Variants of a helical minibinder against a Listeria plasmid replication protein

The target is a plasmid replication protein from Listeria: MSTFLVYIQIKNYENQANNLIEVQKQTQNLLDQQQRLALQDKKLLEEYKAEIKELKSLTTQSTPATLSKDVNQPKDIEIDKKKRRWWPFGK

The starting binder is: SEIIRKLRIQLGELKAKLAQAERDLAEAEAAGDSKYIISFLRFFKSVFEMQISQIEDALAILQ

A model of the two together, with the target as the first chain:
Amino acid sequence: MSTFLVYIQIKNYENQANNLIEVQKQTQNLLDQQQRLALQDKKLLEEYKAEIKELKSLTTQSTPATLSKDVNQPKDIEIDKKKRRWWPFGK
Amino acid sequence: SEIIRKLRIQLGELKAKLAQAERDLAEAEAAGDSKYIISFLRFFKSVFEMQISQIEDALAILQ
């Protein structure tokens, strides 16, 4: 019976388990980076939406020279009411 | 042994990540977020489910 071969097999399984943990952590880090980029894109899109909505409001009131500065209307977006509604971390 | 301890620690961390991903997906579906956001969250969830299964298989071999 080859006790040495059994020992080598156990060490091989241990190496594979350590490599599994490392690959999993690398994958998690990549997903975190992708999530952070998606959050930045979503934030920028929401800022553009708010700007377009303000411009549309100004356009519909462009006849009179006195433009109402009605800035309260655009705050329906929950992005700042709740910290990151769909992204769970503030890092 | 030490590797079994590491596997159990990783499993606990993955289960927490999966639970958070499930909450995020449910919240996004309820809010009617875009198909791209929902697909990304489903992919997140499926990756954590696969990683948990891999750790459980490794524990079954080594325990």

All structures and outcomes here are computed, not measured in an assay.

In the first round, E27W, F40S and I55M together make predicted binding much weaker. In the starting binder, Phe40 rests on target Gln34 and Gln35, Ile55 lies against target Leu20 and Gln24, and Glu27 grazes target Arg85. The variant cannot be placed reliably. Losing the aromatic ring may be costly, but the three effects cannot be separated.

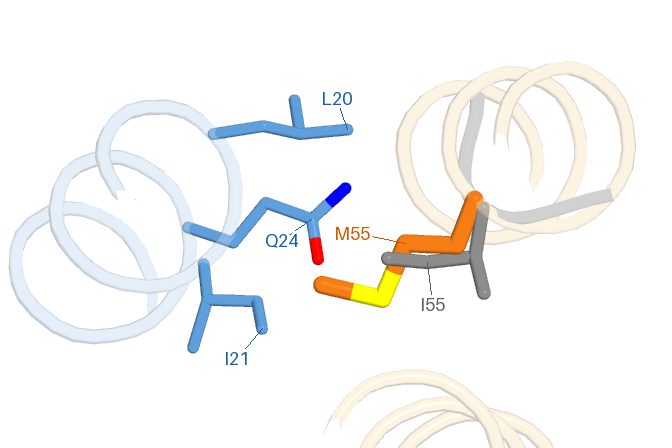
I55M, overlaid on the earlier pose, with the old side chain gray, the new one orange, and target Leu20, Ile21 and Gln24 blue. Each close-up shows one of several predicted models, with close polar atoms joined by dashes; the discussion ignores those that don't recur across predictions.

Within the starting binder, I3Y and Q54G greatly decrease predicted affinity. Ile3 originally fits against target Glu14, Ala17 and Asn18, while Gln54 touches target Leu20 and hydrogen-bonds to target Gln24. No dependable pose remains. Tyrosine may be too bulky, or glycine may loosen the binder's second helix.

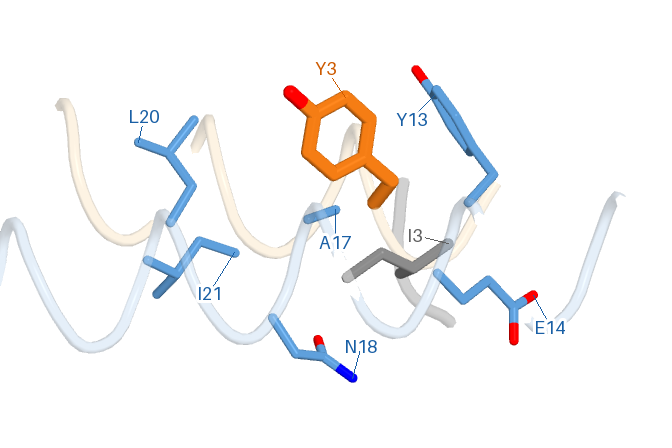
I3Y near target Glu14, Ala17, Asn18 and Ile21.

What D33M and Q51Y produce is far weaker modelled binding. The binder's loop residue Asp33 hardly reaches target Trp86, whereas its Gln51 hydrogen-bonds to target Gln24 and Gln28. A large ring may fit poorly between those glutamines, though the pair leaves no trustworthy structure to confirm this.

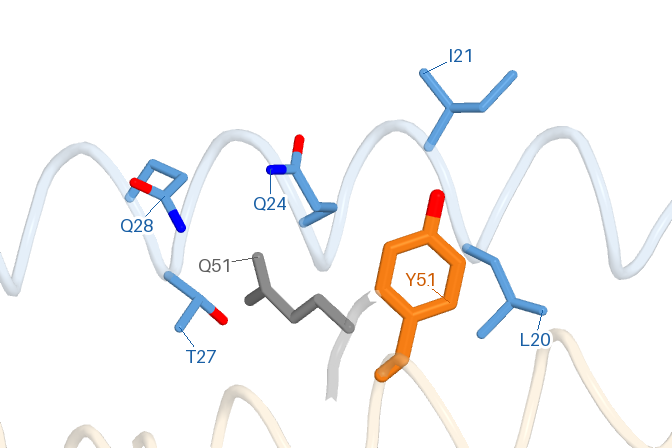
Q51Y near target Gln24, Thr27 and Gln28.

Per the model, Q10H probably leaves recognition of the target intact. Like glutamine, histidine can donate and accept hydrogen bonds. It keeps the bond to target Gln24, gives up the one to target Lys25, and lies against that lysine and target Ile21. The starting binder remains the best design so far.

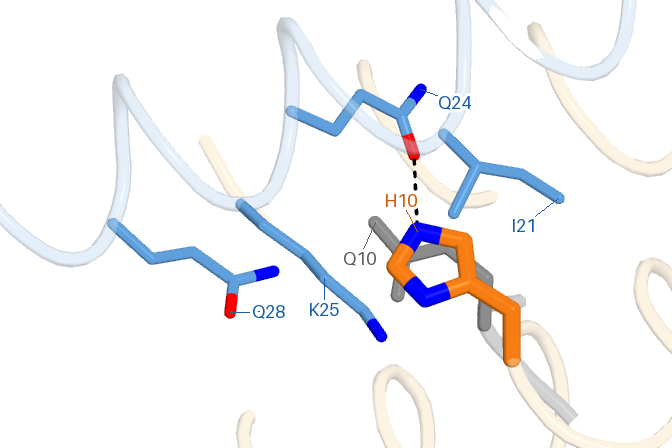
Q10H near target Ile21, Gln24 and Lys25.

The computed outcome of I37Y is a much more stable complex. Isoleucine, early in the binder's second helix, touches target Trp86; tyrosine instead lies on Ala38 and Leu39 of the target helix. Binder Asp33 also gains a salt bridge to target Lys42, and binder Gln10 meets target Ile21. The broad ring plausibly anchors this end on a nonpolar patch. I37Y is carried forward.

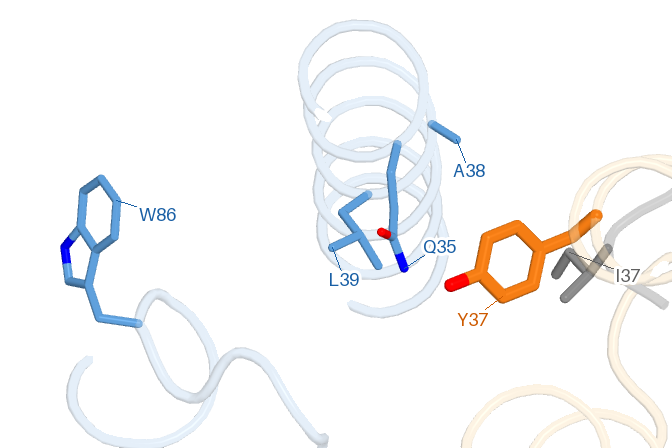
I37Y near target Gln35, Ala38, Leu39 and Trp86.

After I3P and Q10I, expected affinity is far lower than for the best design so far. The binder's position becomes uncertain. Proline may distort the first helix where Ile3 meets target Glu14, Ala17 and Asn18, and isoleucine cannot reproduce the hydrogen bond from binder Gln10 to target Gln24. Either could be responsible.

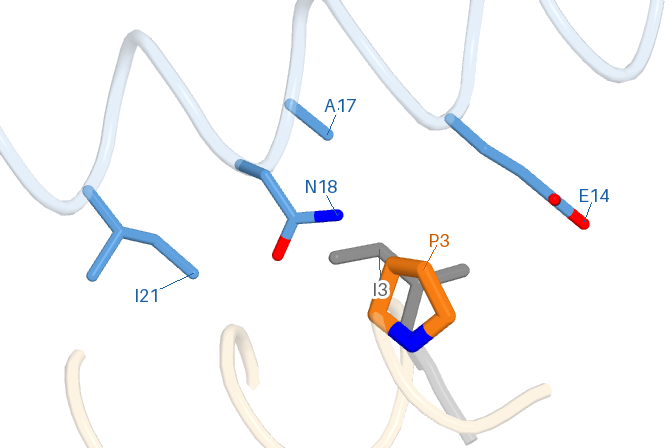
I3P, overlaid on the earlier pose, near target Glu14, Ala17 and Asn18.

Q10L alone makes predicted binding much weaker, with no reliable pose. Leucine could in principle cover target Ile21 as glutamine does, but its side chain cannot hydrogen-bond to target Gln24. Since histidine keeps that bond and is tolerated, this position appears to need a polar group.

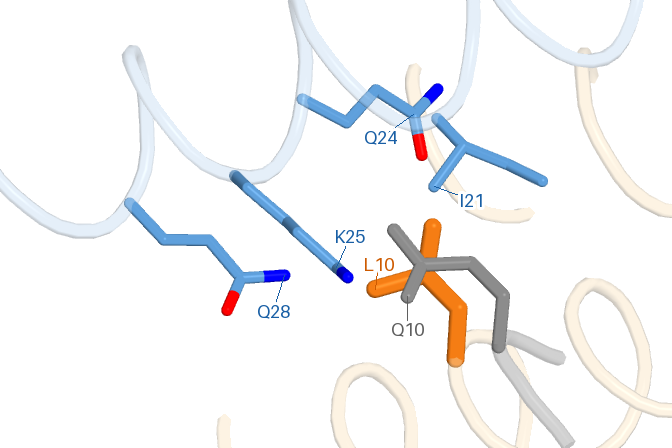
Q10L near target Ile21, Gln24 and Lys25.

Within the binder, Q10H, L14T and K17R jointly increase predicted affinity. His10 retains the bond to target Gln24 and contacts target Ile21 and Lys25. Thr14 hydrogen-bonds to target Gln28, which leucine only brushes. Arg17 keeps lysine's contact with that glutamine, adding a hydrogen bond to it and a salt bridge to target Asp32. These groups seem well matched to this polar stretch, and all three are kept, although their shares are unknown.

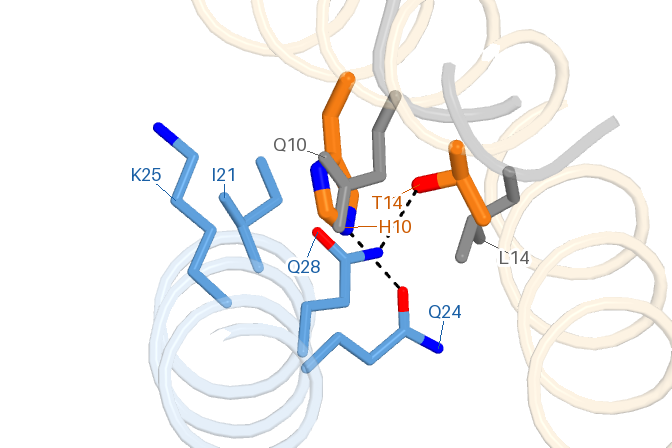
Q10H and L14T near target Ile21, Gln24, Lys25 and Gln28.

What Y37F and Q54E produce is essentially unaltered modelled binding. Phe37 lacks the hydrogen bond that Tyr37 now makes to target Gln35, but still covers target Ala38 and Leu39 and reaches target Lys42. Glu54 preserves glutamine's contacts with target Leu20 and Gln24. The ring at position 37 seems to matter more than its hydroxyl. Neither mutation is kept.

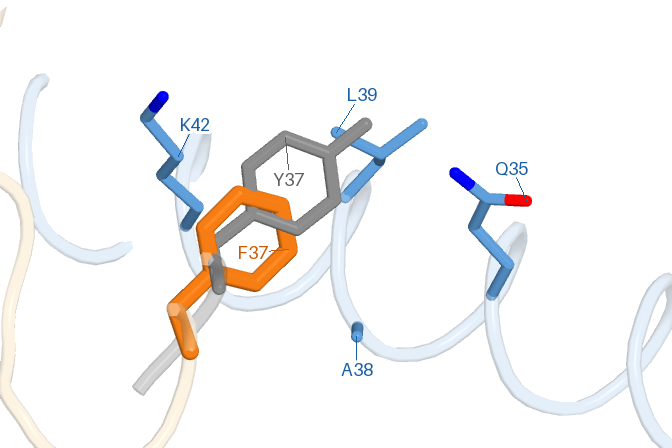
Y37F near target Gln35, Ala38, Leu39 and Lys42.

Per the model, I3Y with H10D probably impairs recognition severely. No convincing complex emerges. Aspartate is polar, but may be too short to replace histidine against target Ile21, Gln24 and Lys25. Tyrosine in place of Ile3, beside target Ala17, may also contribute.

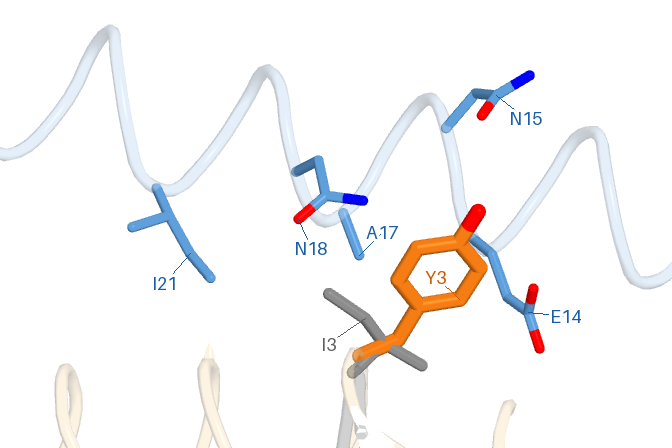
I3Y, overlaid on the earlier pose, near target Glu14, Ala17 and Asn18.

The predicted outcome of I3Y with I61W is a less stable complex. Tyr3 keeps isoleucine's contacts with target Glu14, Ala17 and Asn18, which suggests that H10D matters in the preceding round. Trp61 scarcely meets target Tyr13, on which Ile61 sits, and binder Gln54 loses target Leu20. Tryptophan may be too large here, though it is not tested alone.

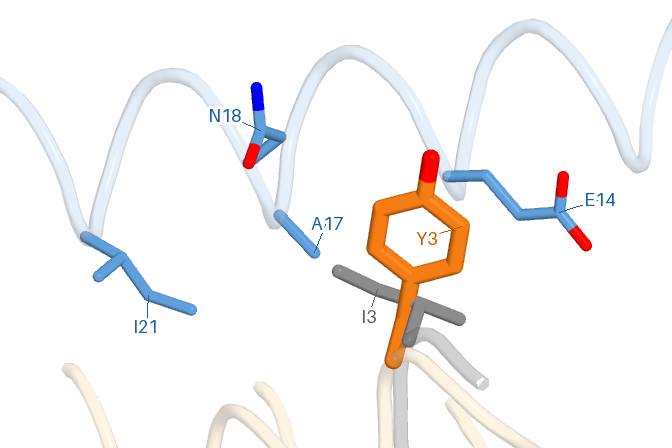
I3Y near target Glu14, Ala17, Asn18 and Ile21.

After F44K and A58M, computed affinity is higher. Phe44 leans on target Leu31 and Gln35; lysine keeps the leucine contact, hydrogen-bonds to the glutamine and forms a salt bridge with target Asp32. Its hydrocarbon stem and charged tip seem to suit this mixed surface. Where Ala58 only skims target Leu20, the longer methionine reaches target Gln16 and Ala17. Either may supply the gain, and both are carried forward.

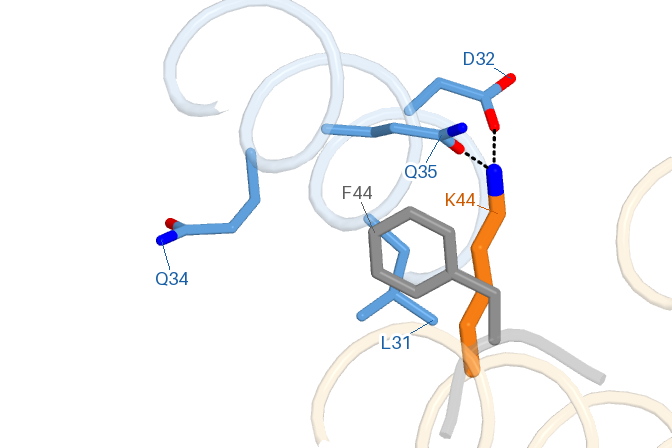
F44K near target Leu31, Asp32 and Gln35.

L7V makes predicted binding little different. The shorter valine nearly loses leucine's contacts with target Ala17 and Ile21. Other contacts shift, perhaps in compensation: binder Lys6 bonds to target Asn18, and binder Met58 meets target Leu20. Leu7 stays.

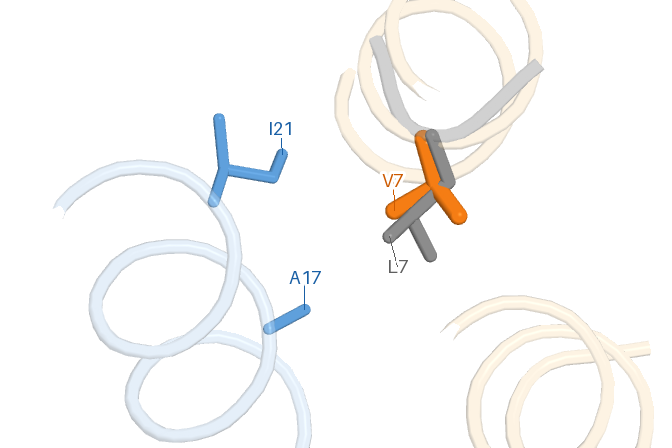
L7V near target Ala17 and Ile21.

Within the binder, Q54N does not appreciably alter expected affinity. Asparagine, one methylene shorter, loses the hydrogen bond to target Gln24 and most contact with target Leu20, so these interactions appear dispensable in this design. The mutation is not adopted.

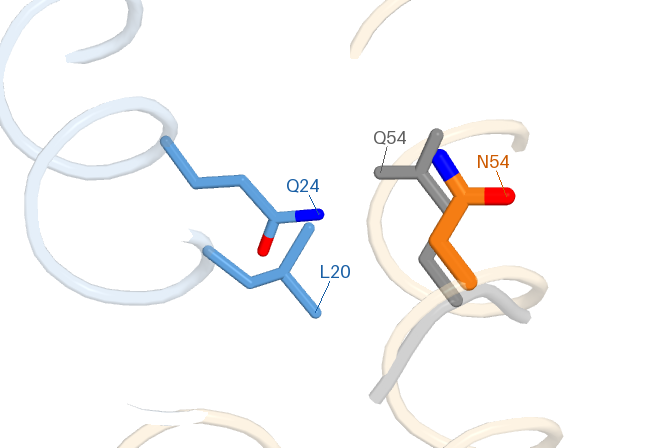
Q54N near target Leu20 and Gln24.

What L7E, I55L and I61V produce is about the same modelled binding. Glu7 leaves target Ile21 but stays on target Ala17 and hydrogen-bonds to target Tyr13, possibly offsetting the loss. Leu55 and Val61, both still aliphatic, keep their respective contacts with target Gln24 and Tyr13. The best design so far is unchanged.

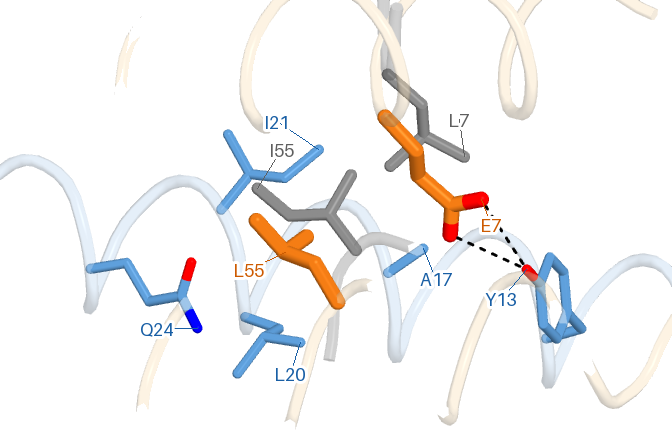
L7E and I55L near target Tyr13, Ala17, Ile21 and Gln24.

Per the model, Q51N probably leaves recognition intact. The shorter amide loses a hydrogen bond to the backbone of target Gln24, but keeps its other contacts there and its bond to target Gln28, which may be enough. Gln51 is retained.

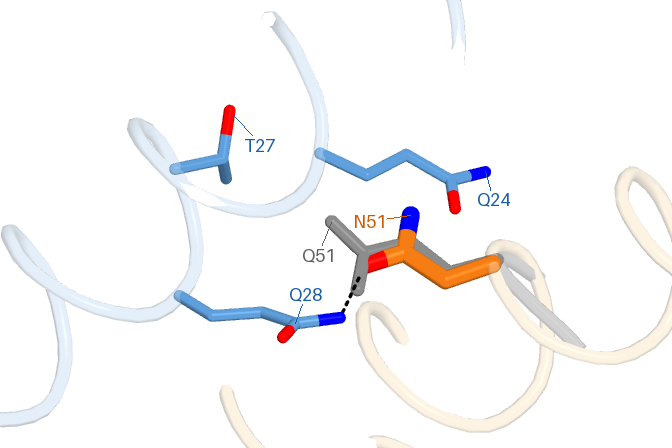
Q51N near target Gln24, Thr27 and Gln28.

The computed outcome of Q54E alone is a complex of about equal stability. Glutamate has nearly glutamine's shape, and still touches target Leu20 and hydrogen-bonds to target Gln24. Its charge brings no evident advantage, and it is not kept.

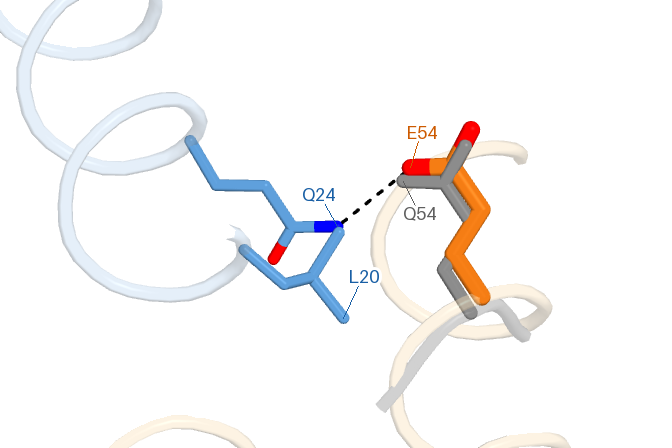
Q54E near target Leu20 and Gln24.

The best design overall carries Q10H, L14T, K17R, I37Y, F44K and A58M, and is predicted to bind far better than the start, with a confidently modelled interface: SEIIRKLRIHLGETKARLAQAERDLAEAEAAGDSKYYISFLRFKKSVFEMQISQIEDMLAILQ

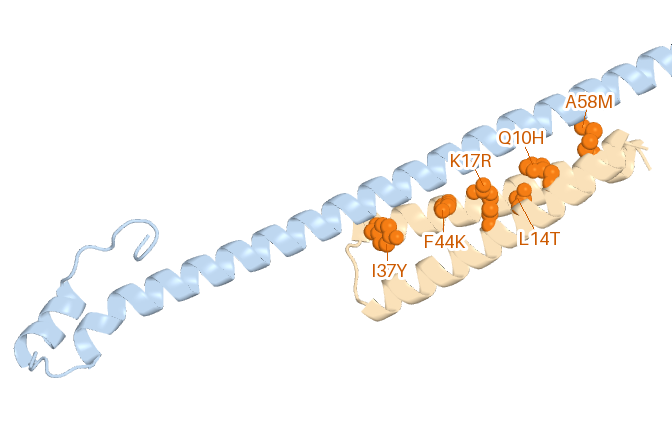
The final complex, with the target pale blue, the binder pale orange and side chains that differ from the start as orange spheres.

The predictions favor a binder that follows the changing chemistry of the target helix. At one end, they favor an aromatic ring at binder position 37 over target Ala38 and Leu39, the clearest single gain. In the polar middle, they favor glutamine or histidine at position 10 and an amide at 51, facing target Gln24 and Gln28. Binder Thr14 and Arg17, introduced with His10, and Lys44, introduced with Met58, extend this network across target Gln28, Asp32 and Gln35. Binder Phe40, Phe43 and Val47 surround target Leu31, while binder Ile3, Met58 and Ile61 give nonpolar cover to the other end, from target Tyr13 to Asn18.

Binder positions 7 and 54 accept several side chains, and 55 and 61 accept modest aliphatic swaps. The predictions disfavor leucine at position 10 most directly. On the evidence of combined mutations only, they also argue against isoleucine or aspartate at 10, proline or glycine in the helices, serine at 40, and bulky aromatics at 3, 51 and 61.